# Side-chain substitutions in a minibinder against a thioesterase domain-containing protein

The target was a thioesterase domain-containing protein from Roseobacteraceae, or possibly one domain of it.

Target sequence: MGLAIQKTVPMPMQKSKPDFLDLCGDVPPPTGHRGMVQVDAQVITALMEDYPADVLFIEMLHQFAVRCARHVLPEGRARLLPVSIARLRLMPLTGPVTLRARVFPEGRVVSVVIGGRFAEGPWQPLAMVRVAPVPVGAT

Starting minibinder: SEDEKENKLVILGYIIYILVLQLIVAVYRGDPKWKKYLAELKEKVKEKFEYDDDLSFLDEYRELFEKYLGNNPEVMSFFDKILKR

Every structure and every verdict on binding here came from computation rather than from experiment.

## Tyrosine 14 to asparagine

With this substitution in the binder's first helix, the modelled interface deteriorated sharply. Tyr14 had rested against the target's Leu81 and Pro82, and the candidate could not be placed reliably. Losing the ring's broad surface may have been more than the starting design could absorb.

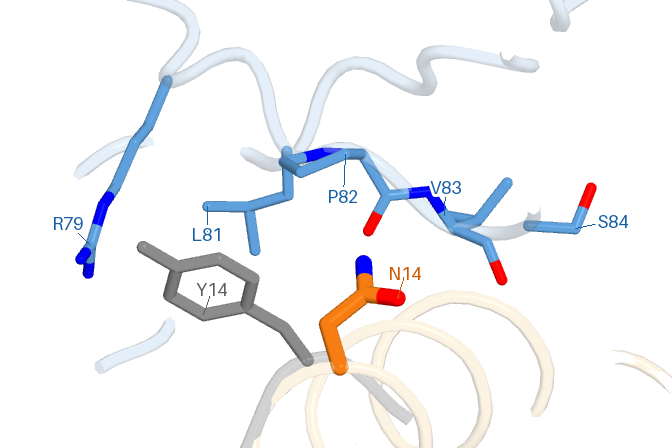
Tyrosine 14 (gray) to asparagine (orange), laid onto the earlier pose, with the target's Leu81, Pro82 and Val83 in blue. Here and below, any dashes link polar atoms that lie close in one sampled model; a bond that most other predictions lack is treated as absent in the text.

## Tyrosine 17 to glutamine

The modelled interface improved, and this candidate became the current lead. On the first helix, Tyr17 had packed against the target's Ile58 and His62 and hydrogen-bonded to Glu59 and His62. Glutamine bonded instead to the target backbone at Pro82 and Val83, suggesting that its flexible amide suited the strand's available peptide groups. The binder's Leu64 also gained contact with target Leu90.

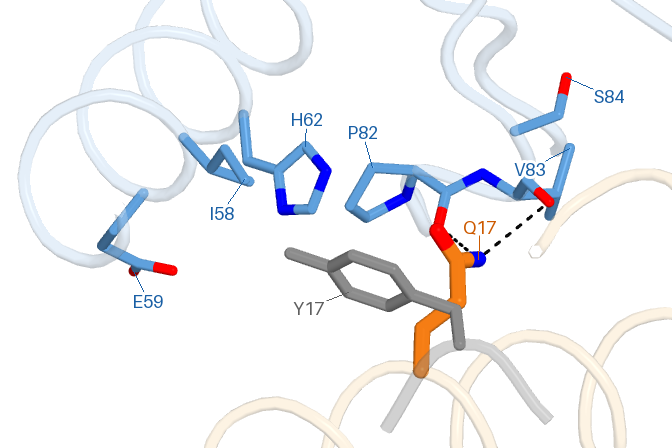
Tyrosine 17 to glutamine, with the target's Ile58, Glu59, His62, Pro82 and Val83.

## Glutamine 22 to proline

This candidate was far inferior to the current lead by the score. The binder's Gln22 had made no lasting target contact, whereas proline met the target's Val55 in a different pose. Proline lacks the backbone hydrogen that a helix needs, so it may have distorted the first helix.

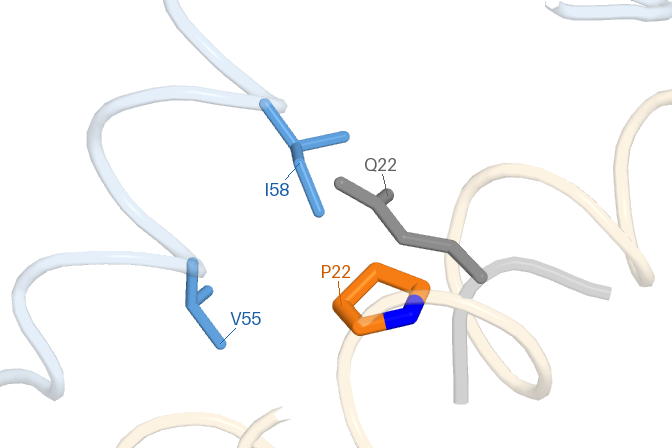
Glutamine 22 to proline near the target's Val55 and Ile58, with the old binder laid onto the new pose.

## Tyrosine 14 to tryptophan, isoleucine 24 to valine, arginine 29 to glutamine and glutamate 60 to glutamine

A large deterioration followed, leaving no dependable pose. The binder's Tyr14 had contacted target Leu81 and Pro82, while its Ile24 met Val55, its Arg29 met Asp50 and Tyr51, and its Glu60 met Ile85 through Leu88. No single substitution could be blamed.

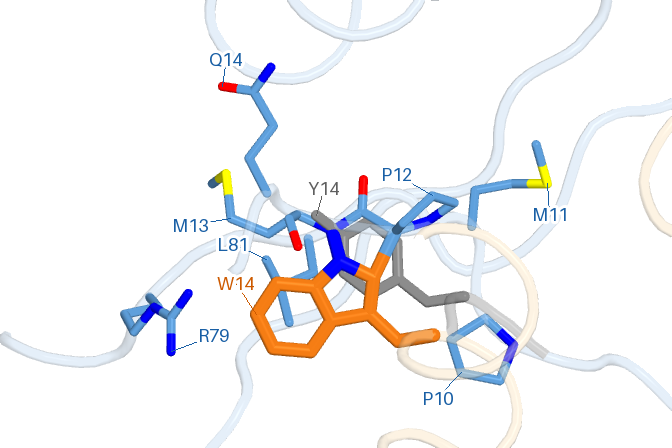
Tyrosine 14 to tryptophan, with the target's Pro12, Met13, Arg79 and Leu81.

## Glutamine 22 to methionine, arginine 29 to lysine, phenylalanine 57 to glycine and tyrosine 61 to phenylalanine

By the score, this combination was far inferior, and its placement was uncertain. On the binder's third helix, Phe57 had grazed target Val83 and Ser84, and Tyr61 had packed against target Ile58 and Ile85. Glycine might have loosened that helix, or lysine might have failed to replace Arg29's hydrogen bonds, but neither effect was isolated.

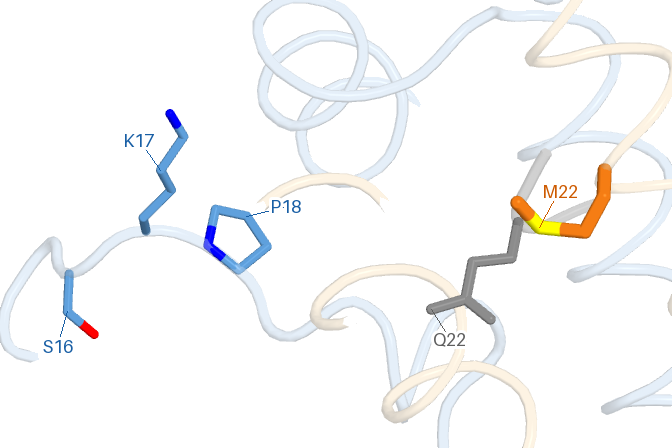
Glutamine 22 to methionine, with the target's Ser16, Lys17 and Pro18.

## Valine 10 to arginine

The candidate finished about level with the current lead and was not kept. Val10, on the first helix, had nestled against the target's Val83, Ala132 and Val134, of which arginine retained only Val83. The pose shifted, costing hydrogen bonds from Gln17 to target Pro82 and from Arg29 to target Tyr51. The contacts did not explain why these losses mattered so little.

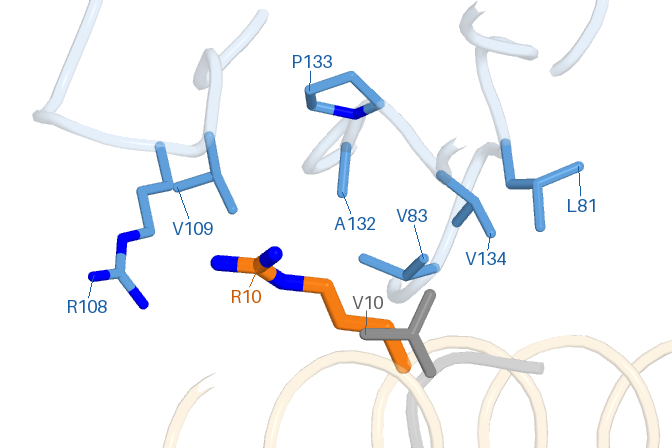
Valine 10 to arginine, with the target's Val83, Ala132 and Val134.

## Glutamate 60 to glycine

The modelled interface neither improved nor deteriorated appreciably, and glutamate stayed. From the third helix, Glu60 had lain against the target's Ile85 and Ala86 and bonded to the backbone of Arg87 and Leu88. Glycine merely brushed Ile85 and Leu88, so those bonds appeared dispensable.

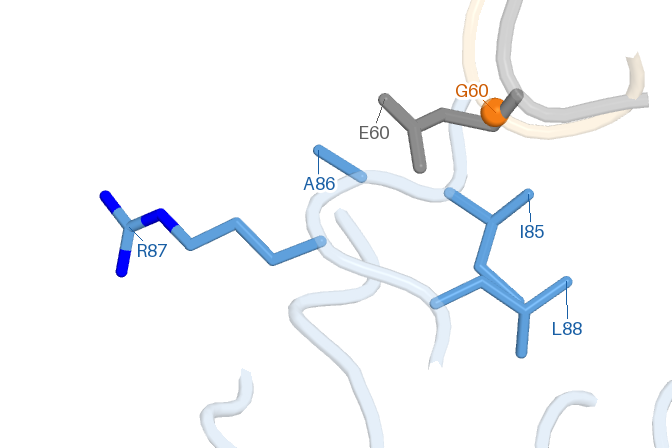
Glutamate 60 to glycine, beside the target's Ile85 through Leu88.

## Glutamate 4 to asparagine

By the score, this substitution made little difference, and it was not carried forward. Neither side chain, near the start of the binder's first helix, engaged the target consistently, which probably explained the tolerance.

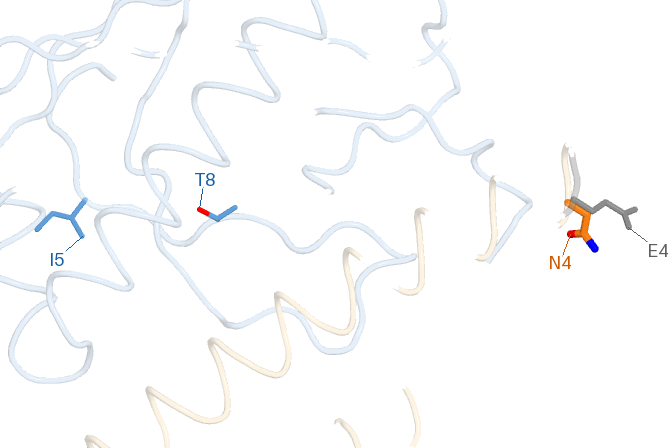
Glutamate 4 to asparagine, with the target's Ile5 and Thr8.

## Valine 10 to phenylalanine, tyrosine 14 to phenylalanine, glutamine 17 to tyrosine and leucine 19 to glutamine

The modelled interface deteriorated under these first-helix substitutions. Phe10 added contacts with target Arg108 and Val109, Phe14 kept target Leu81 and Pro82, and position 19 remained unengaged. Tyr17 returned to target Ile58 and His62 in a shifted pose. Surrendering glutamine's backbone bonds was a plausible cause, given the earlier single substitution, although the others could have contributed.

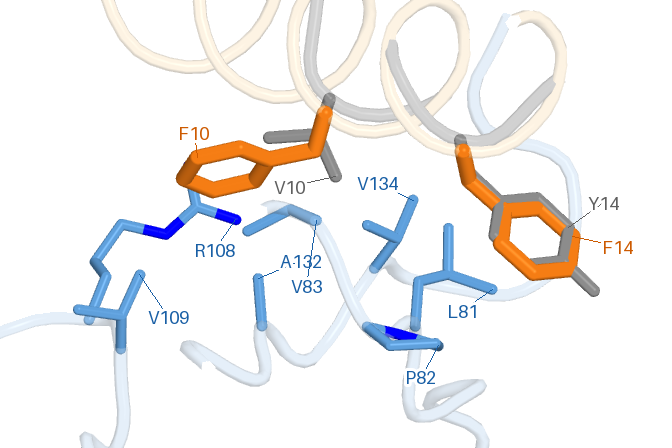
Valine 10 and tyrosine 14 each to phenylalanine, with the target's Leu81, Pro82, Val83 and Val109.

## Aspartate 3 to glutamate, glutamate 6 to phenylalanine, tyrosine 14 to phenylalanine and isoleucine 15 to glutamate

This candidate was superior by the score and became the current lead, carrying all four first-helix substitutions forward. The longer Glu3 formed a salt bridge with target Arg108, where aspartate had lacked a steady partner. Glu6 had only grazed that arginine, but Phe6 packed against both it and target Val109. Phe14 preserved tyrosine's contacts, and position 15 still had no regular partner.

As the pose shifted, the binder's Asn7, Lys8 and Ile11 gained contacts with target Val134, Thr139 and Ala138, respectively. Broader engagement at this end of the helix probably helped, though the credit belonged to the group.

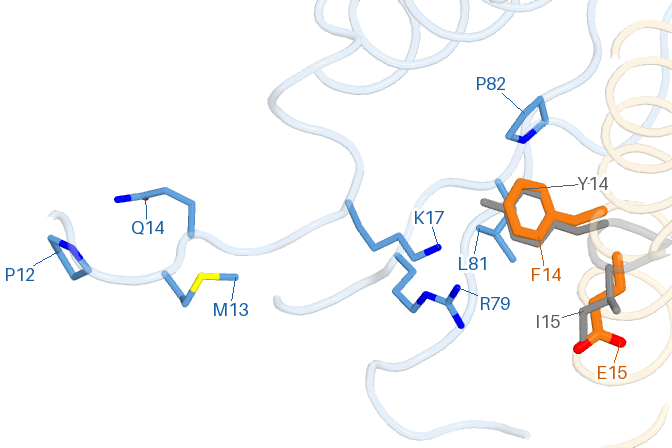
Tyrosine 14 to phenylalanine and isoleucine 15 to glutamate, with the target's Lys17, Arg79, Leu81 and Pro82.

## Asparagine 7 to isoleucine, valine 10 to alanine, phenylalanine 14 to asparagine and glutamate 60 to serine

The result was comparable to the current lead, which stood. Ile7 kept target Val134 and Pro135, Ala10 made only faint contacts, and Ser60 bonded to the target backbone at Ile85. Asn14 touched target Leu81 and bonded to Pro82's backbone. Asparagine had been very costly here in the starting design, so the need for a ring apparently depended on the surrounding sequence.

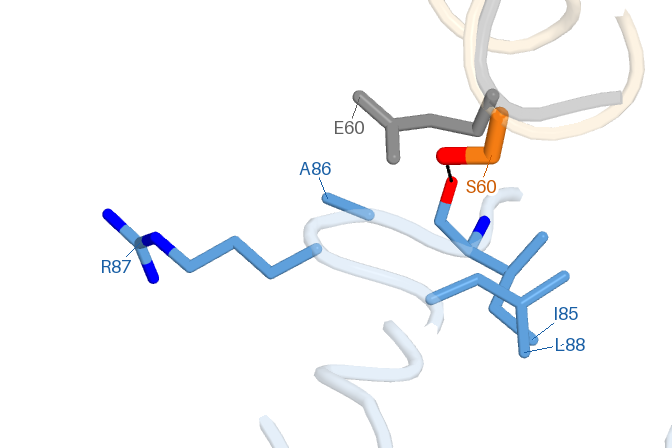
Glutamate 60 to serine within the combined candidate, beside the target's Ile85 through Leu88.

## Glutamate 60 to serine

Alone, this substitution left the score essentially unchanged and was not adopted. Serine packed against target Ile85 and bonded to its backbone, perhaps offsetting the loss of glutamate's bonds to the adjoining loop.

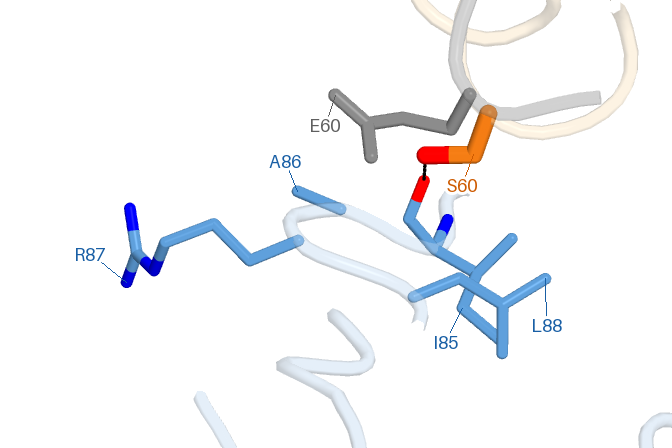
Glutamate 60 to serine, with the target's Ile85, Ala86, Arg87 and Leu88.

## Valine 10 to alanine

The modelled interface held steady, and valine was retained. Alanine only skimmed the target's Leu81, Val83, Ala132 and Val134, the hydrophobic patch that valine had covered. The binder's Phe6 gained contact with Ala132 of that patch, possibly compensating.

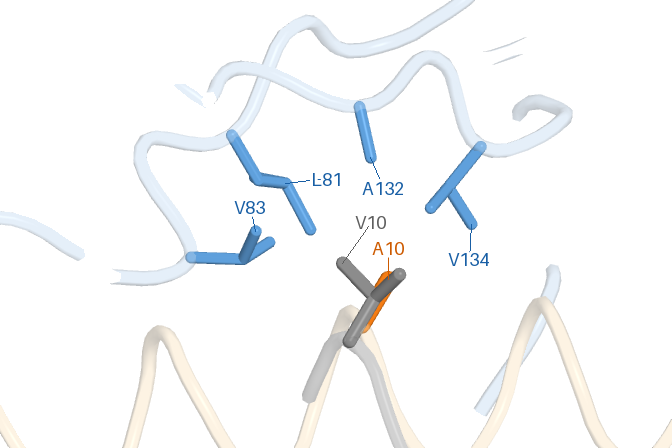
Valine 10 to alanine, with the target's Leu81, Val83, Ala132 and Val134.

## Phenylalanine 6 to leucine, isoleucine 24 to lysine, phenylalanine 57 to tryptophan and glutamate 60 to aspartate

The modelled interface deteriorated severely, and no trustworthy pose emerged. The original residues had contacted, in order, the target's Arg108 and Val109, Val55, Ser84, and Ile85 through Leu88. A charged lysine facing nonpolar Val55 was one possible cause, and tryptophan's bulk another.

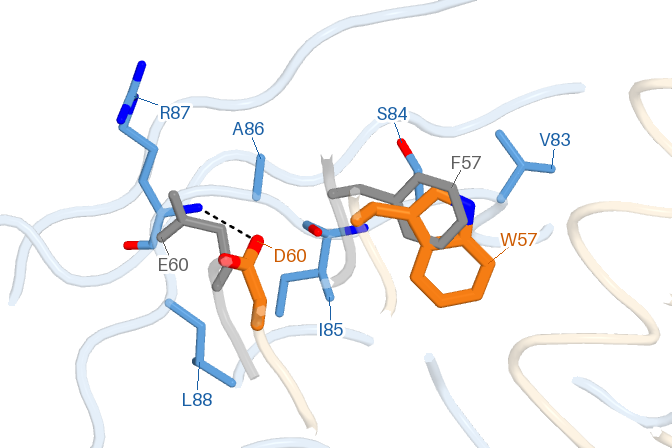
Glutamate 60 to aspartate and phenylalanine 57 to tryptophan, along the target's Val83 through Leu88.

## Leucine 64 to phenylalanine

This third-helix substitution proved inferior by the score. Leucine had fitted against the target's Asp54, Ile58 and Leu90. Phenylalanine exchanged Leu90 for Val55, and the binder's Glu63 lost its contact with Leu90 as well. The flat, larger ring apparently suited this space less well than a branched chain.

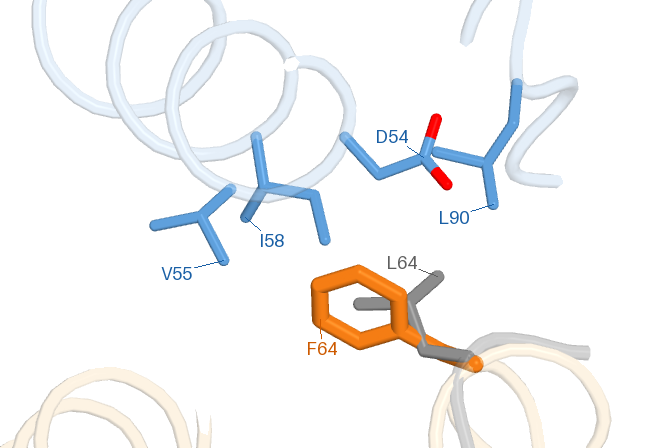
Leucine 64 to phenylalanine, with the target's Asp54, Val55, Ile58 and Leu90.

## Glutamate 60 to isoleucine

The candidate roughly matched the current lead without displacing it. Isoleucine packed against target Ile85 and Leu88 but gave up glutamate's hydrogen bonds, and the binder's Gln17 lost its bond to target Pro82. Together with glycine and serine, it marked position 60 as permissive.

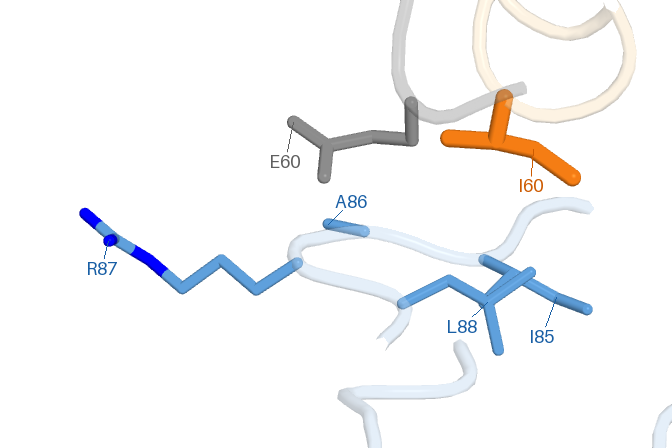
Glutamate 60 to isoleucine, beside the target's Ile85 through Leu88.

## Lysine 8 to leucine, glycine 13 to glutamate, glutamine 17 to methionine and isoleucine 24 to valine

These first-helix substitutions gave an inferior modelled interface. Leu8 lost lysine's bond to the backbone of target Thr139, while positions 13 and 24 still grazed target Val83 and met target Val55, respectively. Met17 lay against target His62 and Pro82 without glutamine's backbone bonds. The missing polar contacts were a likely but unproven cause.

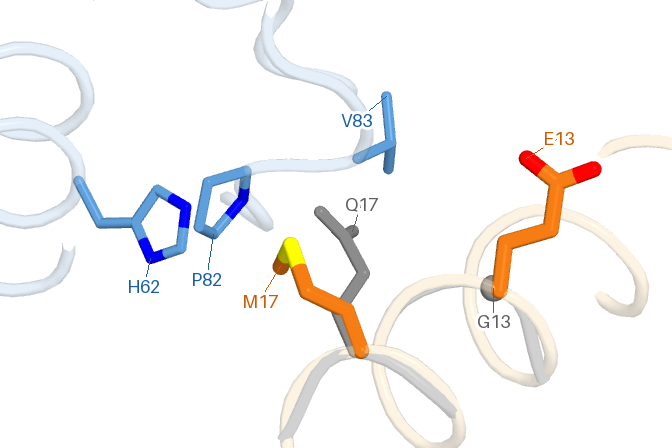
Glutamine 17 to methionine and glycine 13 to glutamate near the target's His62, Pro82 and Val83, with the old binder laid onto the new pose.

## Phenylalanine 6 to valine, tyrosine 61 to tryptophan, glutamate 63 to glutamine and tyrosine 68 to glutamine

Relative to the current lead, the modelled interface deteriorated. Val6 lost target Val109, and Trp61 lost target Leu88. Gln68 kept a hydrogen bond to target Asp54 but lacked tyrosine's packing against it and Pro52. These losses may together have outweighed Gln63's new bond to the target backbone at Leu88.

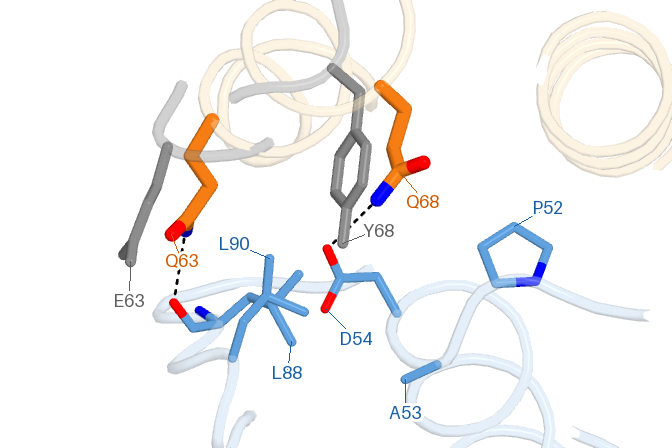
Tyrosine 68 and glutamate 63 each to glutamine, with the target's Pro52, Asp54, Leu88 and Leu90.

## The final design and what the predictions favored

The best design combined tyrosine 17 to glutamine with aspartate 3 to glutamate, glutamate 6 to phenylalanine, tyrosine 14 to phenylalanine and isoleucine 15 to glutamate. It was superior to the start by the score, with a confidently predicted interface.

Final minibinder: SEEEKFNKLVILGFEIQILVLQLIVAVYRGDPKWKKYLAELKEKVKEKFEYDDDLSFLDEYRELFEKYLGNNPEVMSFFDKILKR

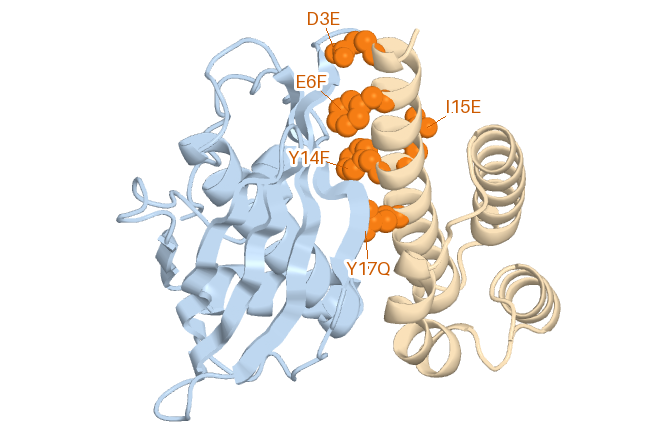
The final complex, with the target pale blue, the binder pale orange and side chains that differ from the start as orange spheres.

On the binder's first helix, the predictions most clearly favored glutamine at 17, bonding to the target backbone at Pro82 and Val83. They also favored a group of substitutions that set Glu3 and Phe6 against target Arg108. A tyrosine or phenylalanine at 14 was the safer partner for target Leu81 and Pro82. Nonpolar Leu21, Ile24 and Val25 covered target Val55, though none was varied alone.

On the third helix, leucine was preferred to phenylalanine at 64, and Tyr61 and Tyr68 supplied aromatic packing whose individual value remained untested. Binder positions 4, 10 and 60 tolerated the single substitutions tried. The predictions argued against proline within the first helix and, more tentatively, against lysine at 24 or glycine at 57.